# Editing a nanobody against ClpS

The target is the ATP-dependent Clp protease adapter protein ClpS, from Moraxellaceae.

Target sequence: MTNTKMHFLPTFKILPMLPCCHLDNDNEQDTDLLLAPELKTEEPQYFAVVLYNDDYTPMGFVVEVLMDCFQMPMVKALEVMLAVHREGRGVAGVYSRDIAETKSWAVNTAARKAGYPLLALVEPC

Starting nanobody, numbered sequentially along the chain: QVQLQESGGGLVQPGGSLRLSCAASGSISSFLFIGWYRQPPGKQREWVATIMEGGWLYYADSVKGRFAISRDNAKNTVYLQMNDLKPEDTAVYYCNAPSDDGESWGQGTQVTVSS

Structure prediction before any mutation:
Amino acid sequence: MTNTKMHFLPTFKILPMLPCCHLDNDNEQDTDLLLAPELKTEEPQYFAVVLYNDDYTPMGFVVEVLMDCFQMPMVKALEVMLAVHREGRGVAGVYSRDIAETKSWAVNTAARKAGYPLLALVEPC
Amino acid sequence: QVQLQESGGGLVQPGGSLRLSCAASGSISSFLFIGWYRQPPGKQREWVATIMEGGWLYYADSVKGRFAISRDNAKNTVYLQMNDLKPEDTAVYYCNAPSDDGESWGQGTQVTVSS
Repeated sequence: MTNTKMHFLPTFKILPMLPCCHLDNDNEQDTDLLLAPELKTEEPQYFAVVLYNDDYTPMGFVVEVLMDCFQMPMVKALEVMLAVHREGRGVAGVYSRDIAETKSWAVNTAARKAGYPLLALVEPC
Repeated sequence: QVQLQESGGGLVQPGGSLRLSCAASGSISSFLFIGWYRQPPGKQREWVATIMEGGWLYYADSVKGRFAISRDNAKNTVYLQMNDLKPEDTAVYYCNAPSDDGESWGQGTQVTVSS
């Protein structure tokens, strides 16, 4: 069962991959409501760890970090690695800020130790 | 359009061996990776093994230690050596090869393990 509704909250709605990363578009009207004090507290609760393609990191290393750092099954890791290769970027997972930062750091650290330029960034969802 | 053709399936007793072949109509070095999948009777297709450039090999837990994937670039063929076969290995076996802009599947080869 790869209905990975383990993307935990309904707001992740398994849309064509990325609409949840455009939640800002859905709430473009927040500033129109003049709710500035309350808008200060609406920072994102969830963050995507996104891997970026490069010409030097082996595809096998990408699969290894996805399985090791994100506990991905092999088939999911292959799908994410393909997305990185074909689209230039791929979402490895969605987490709270602290967890996303820890996983991004783990990927980048493993890549540097192996001598690869693989880049993982934390992006608001 | 590169096409894939599986062969080598058949009927075998438990404990036996088979070697499956996945022949490509073009160079297999143009694929990102090549994998074997199987569909047991009445079940969904499941992943079996994958081979990537650079010597990276992966196996499903259920076949680890019994199956070996390999490639022969000169013959444009990927192999799946299946040893110590069990009735649970009965399935149609497919090879699959994603590329930059798509993927290729073969038509499948039947493997039946029966006493």

All structures and effects on binding described here are computed predictions, not laboratory measurements.

## L32A+G102A

We begin with L32A+G102A, and predicted affinity falls relative to the starting design, our baseline. In the binder's CDR1 loop, L32 rests against target M59 and H85, whereas alanine keeps only M59. In CDR3, positions 102 and 99 lose their backbone hydrogen bonds to target R86 as the binder shifts. The edits come together, so we cannot divide the blame.

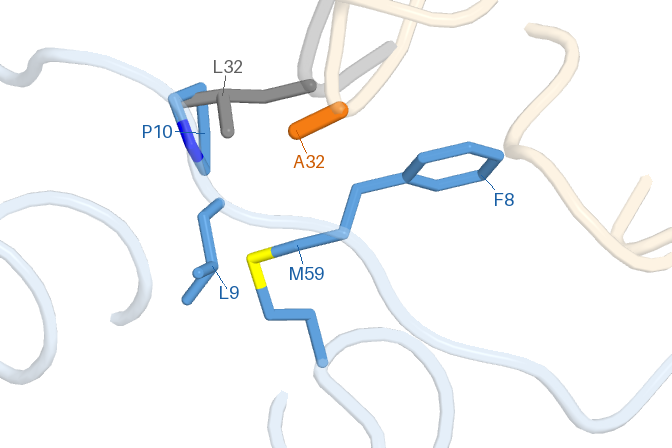
L32A, with the old side chain in gray, the new one in orange, and target F8, L9, P10 and M59 in blue. Here and below, any dashes link polar atoms that lie close in one sampled model; only those that persist from model to model count as bonds in the text.

## L32N

The mutant L32N is predicted to impair binding. Asparagine is close to leucine in size but polar, and it too keeps target M59 while losing H85. The binder moves, and its G102 backbone lets go of target R86. This suggests that leucine's nonpolar shape helps seat the binder.

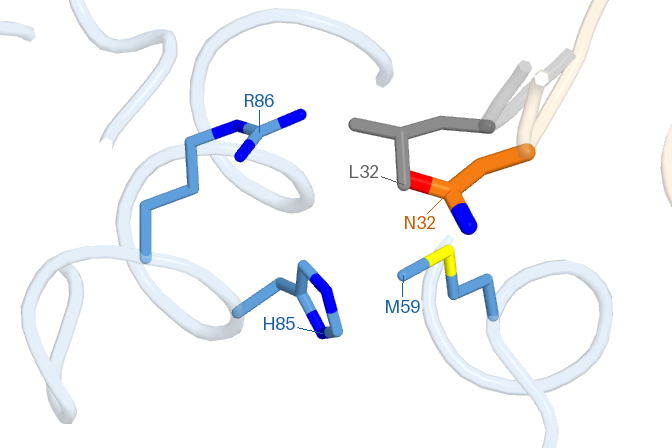
L32N with target M59, H85 and R86.

## E53D

With E53D, predicted affinity rises. This CDR2 edit shortens the side chain and keeps its negative charge. Neither residue makes a lasting contact with ClpS, although the binder repositions and its M52 loses touch with target V63. The contacts do not explain the gain. D53 joins the baseline.

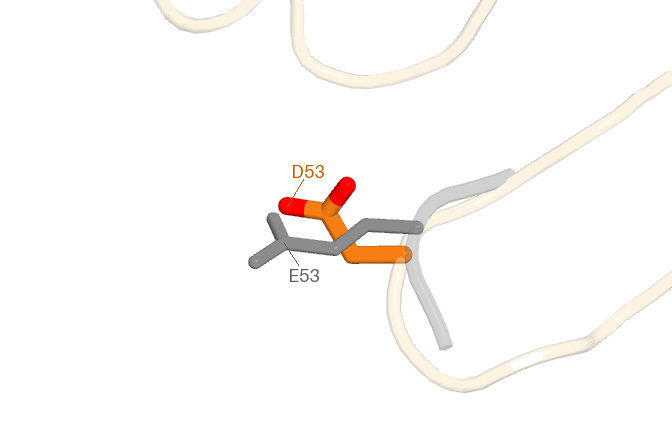
E53D, with no target residue near enough to be drawn.

## L32A+S99T

The pair L32A+S99T is predicted to be deleterious. Alanine again gives up target H85. In CDR3, S99 has a backbone hydrogen bond to target R86, but threonine only grazes that residue, and binder D100 loses its bonds to H85 and R86 as the pose changes. New CDR2 contacts with target G60 and V63 apparently do not compensate.

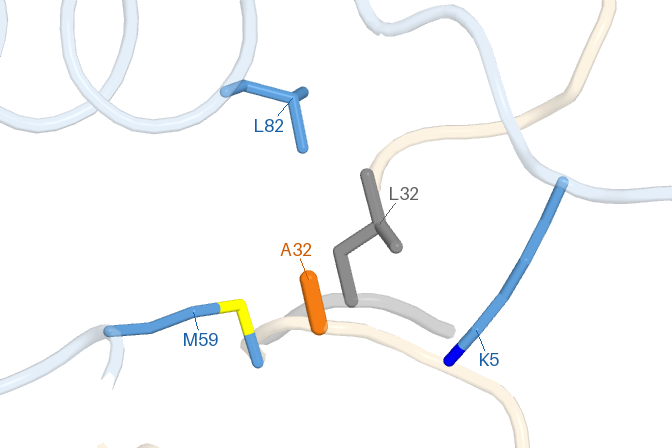
L32A with target K5, M59 and L82.

## L32V

L32V makes the design less likely to bind, by the model. Valine keeps target M59 and trades H85 for M81 and L82, a reasonable hydrophobic match. But the binder shifts, and its S99 and D100 lose their hydrogen bonds to the target's H85 and R86 patch. Being nonpolar seems insufficient here, and leucine's reach may matter too.

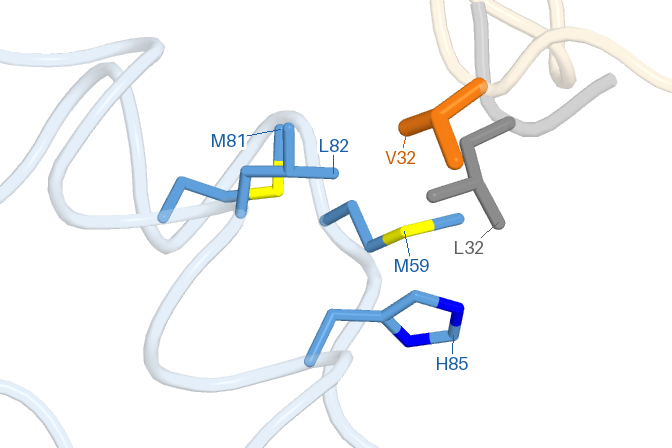
L32V among target M59, M81, L82 and H85.

## D100Y

For D100Y, predicted affinity falls sharply. The CDR3 aspartate hydrogen bonds to target H85 and, through the backbone, to R86. Tyrosine still bonds to H85 and also lies against it, but the R86 bond disappears and the pose changes. A small acidic side chain plausibly suits the neighborhood of an arginine better than a bulky neutral ring does.

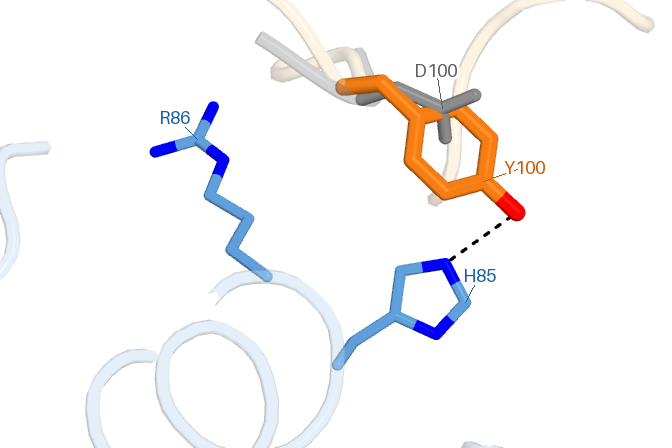
D100Y with target H85 and R86.

## W56Y

The edit W56Y is predicted to be neutral. In CDR2, tryptophan spreads over target P58, G60, F61 and E64. The smaller tyrosine covers only G60 and E64, while binder M52 regains target V63. Some of tryptophan's coverage appears dispensable, but with nothing gained overall, the baseline keeps W56.

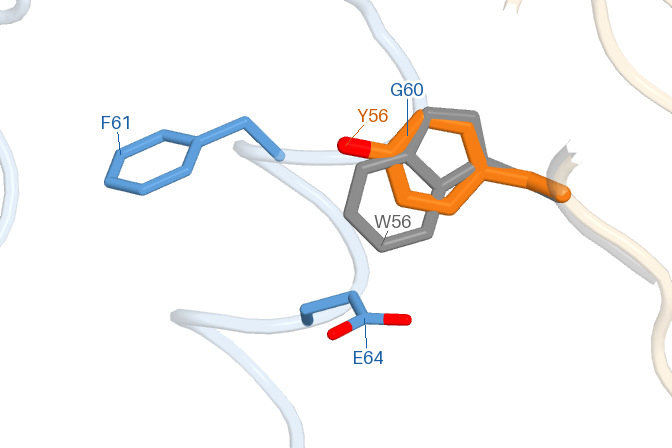
W56Y with target G60, F61 and E64.

## S99E

S99E is predicted to impair binding severely. We might expect glutamate to pair with target R86, yet it finds no stable partner, and serine's backbone bond to R86 is gone. Binder L32, W56 and Y58 also lose their packing against target H85, P58 and E64, respectively. Perhaps the loop needs a small residue here to present its backbone.

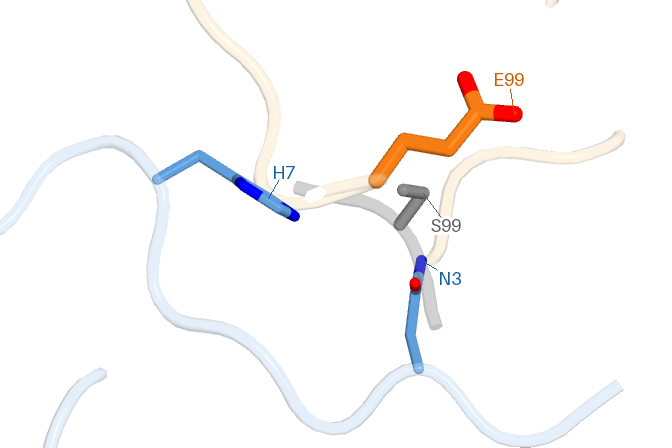
S99E with target N3 and H7.

## G102R

Next is G102R, and predicted affinity falls. The backbone hydrogen bond from this CDR3 position to target R86 survives, but the binder shifts and its W56 leaves target P58. Placing a long, positively charged side chain near the target's arginine may be the cost.

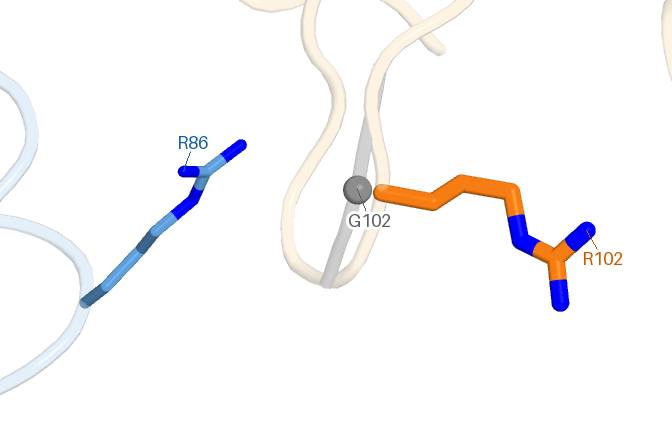
G102R with target R86.

## Y58S+G102A

With Y58S+G102A, predicted affinity holds roughly steady. In CDR2, Y58 bonds to the backbone of target G60 and leans on E64 and M74, while serine merely brushes M74. Binder position 102 loses its bond to target R86.

The binder resettles, its W56 exchanging target P58 and F61 for V63 and a hydrogen bond to E64, which may offset the losses. Neither Y58 nor G102 looks essential, though the baseline stays as it is.

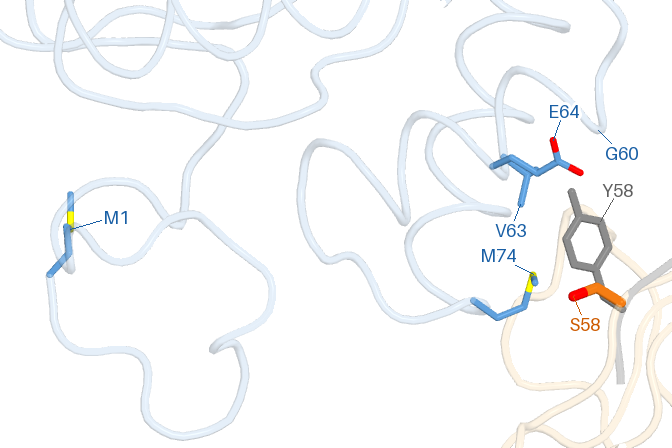
Y58S with target M1, G60, V63, E64 and M74.

## P98E

The mutant P98E is predicted to improve binding. Proline in CDR3 sits against target L82. Glutamate preserves that contact and adds a salt bridge to R86, a sensible fit for a side chain with a nonpolar stem and a charged tip.

Among other adjustments, binder D100 gives up its backbone bond to R86, while binder M52 and Y58 both reach target V63. The salt bridge is the likeliest source of the gain, and the contrast with S99E suggests that the charge must be placed precisely. We carry E98 forward with D53.

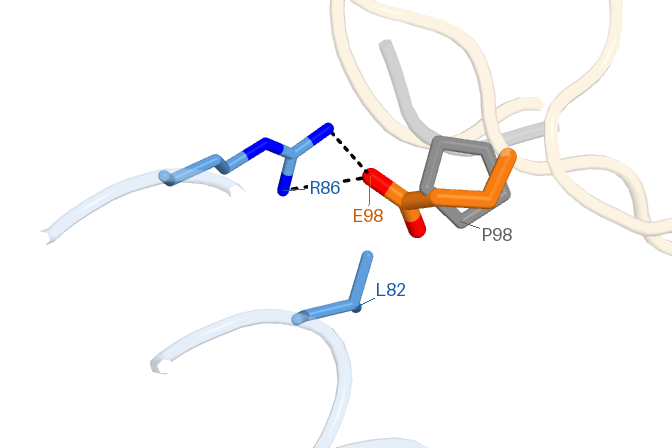
P98E with target L82 and R86.

## M52F+Y58L

Together, M52F+Y58L are predicted to be beneficial. Both sit in CDR2. Phenylalanine retains methionine's contacts with target M59, G60 and V63 and extends to L78. Leucine surrenders tyrosine's hydrogen bond to target G60 and its contact with M67, but keeps V63 and M74 and adds E64.

Meanwhile, the binder's framework W47 picks up target M67, and its W56 now hydrogen bonds to target E64 instead of simply resting on it. A better fit to this largely nonpolar helical surface is a reasonable reading, though we cannot credit either edit alone. Both enter the baseline.

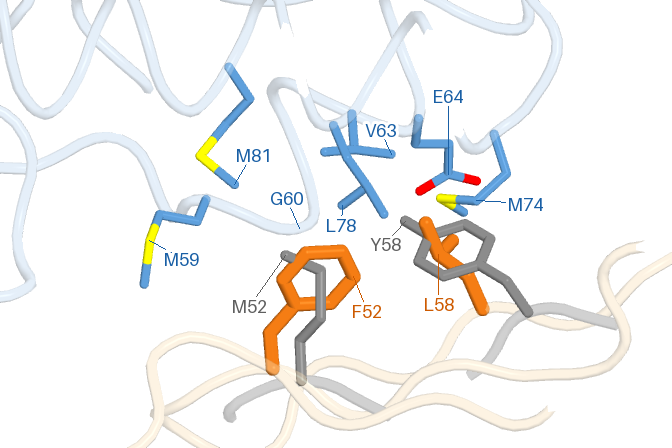
M52F+Y58L with target M59, G60, V63, E64, M74, L78 and M81.

## L58V

L58V leaves predicted affinity about where it is. The shorter valine loses target V63 but keeps E64 and M74, and binder W56 adds packing against E64. This position apparently tolerates a smaller hydrophobic residue. We keep L58.

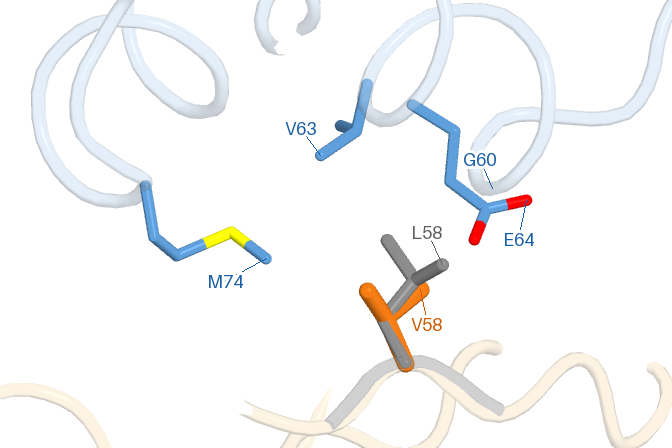
L58V with target G60, V63, E64 and M74.

## F52L+D53E

The mutant F52L+D53E is less likely to bind, by the model. Leucine holds target M59 and G60 but misses V63 and L78, which the phenyl ring reaches. Glutamate at binder position 53 settles against M59, which aspartate only skims, and binder W56 loses its hydrogen bond to target E64. Losing the ring may hurt, but this mutant also undoes the favorable E53D, so either edit could be responsible.

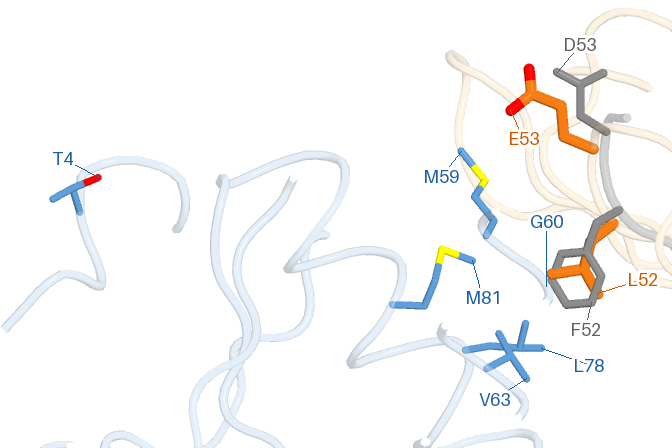
F52L+D53E with target T4, M59, G60, V63, L78 and M81.

## L58I

For L58I, the predicted effect on binding is neutral. Isoleucine meets target V63, E64 and M74 just as leucine does, and binder W56 again adds packing against E64. Where the side chain branches seems to matter little, and the baseline is unchanged.

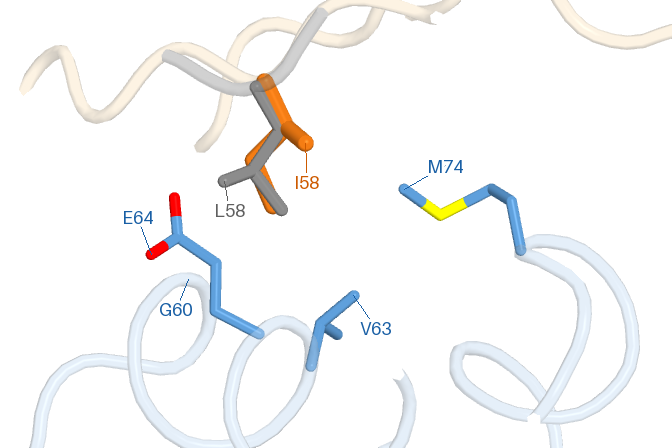
L58I with target G60, V63, E64 and M74.

## W56Y on the current baseline

We return to W56Y, now alongside F52, L58 and E98, and predicted affinity hardly changes. This time tyrosine reproduces tryptophan's contacts, lying against target P58, G60 and F61 and hydrogen bonding to E64. Each offers an aromatic face and a hydrogen bond donor, which may be why either serves. W56 stays.

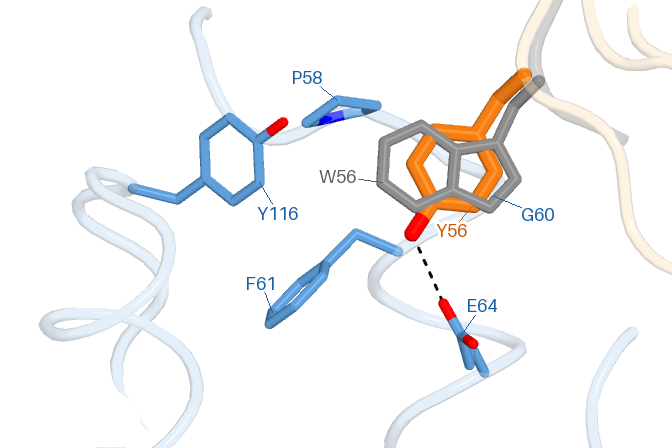
W56Y with target P58, G60, F61, E64 and Y116.

## F33L+L58N

F33L+L58N is predicted to be strongly deleterious. In CDR1, F33 presses against target L78, M81 and L82, which leucine scarcely reaches. The polar asparagine likewise makes only glancing contact with target V63, E64 and M74.

In the binder's framework, Y37 loses target V75 and W47 loses target M67, although new contacts form elsewhere with target M74 and H85. Loosening both hydrophobic patches at once probably explains the drop, but each edit's share is unknown.

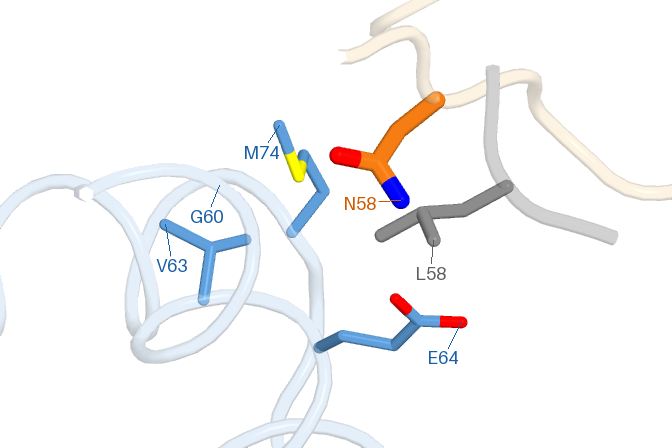
L58N with target G60, V63, E64 and M74.

## The resulting design and what ClpS asks of a binder

The best design carries M52F+E53D+Y58L+P98E. It is predicted to bind far better than the starting nanobody, and its interface is modelled with confidence.

Final sequence: QVQLQESGGGLVQPGGSLRLSCAASGSISSFLFIGWYRQPPGKQREWVATIFDGGWLLYADSVKGRFAISRDNAKNTVYLQMNDLKPEDTAVYYCNAESDDGESWGQGTQVTVSS

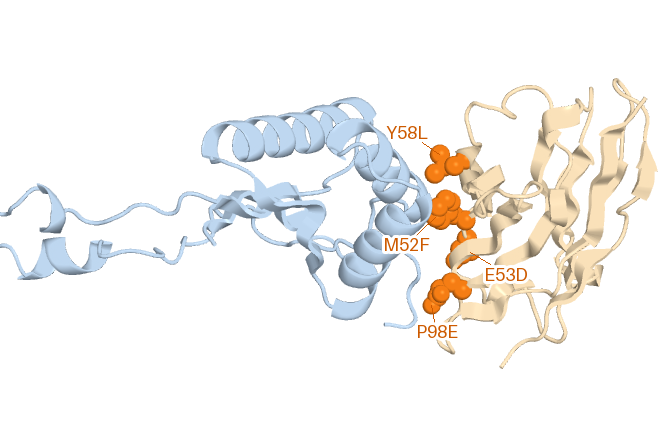
The whole final complex, with the target in pale blue, the binder in pale orange and the side chains that differ from the start as orange spheres.

The predictions favor broad hydrophobic coverage of the target's helices. Binder F33 covers target L78, M81 and L82, and binder F52 spans M59, G60, V63 and L78. Aromatic rings look preferable at both positions, though the evidence comes from paired edits. Framework Y37 and W47, never edited, extend the coverage to target V75, M67 and M74.

There is more freedom at binder position 56, which accepts tryptophan or tyrosine, and at 58, which accepts leucine, isoleucine or valine. Polar residues at 58 remain an open question, since serine appears in a neutral pair and asparagine in a strongly deleterious one. Aspartate is favored over glutamate at 53, for no evident structural reason.

Around target R86, the predictions favor a glutamate at binder position 98 for the salt bridge and a serine at 99 for the backbone hydrogen bond. They also favor keeping L32 and D100, even though neither holds target H85 steadily in the final complex. They argue against a smaller or polar residue at 32, glutamate at 99, a bulky ring at 100 and arginine at 102.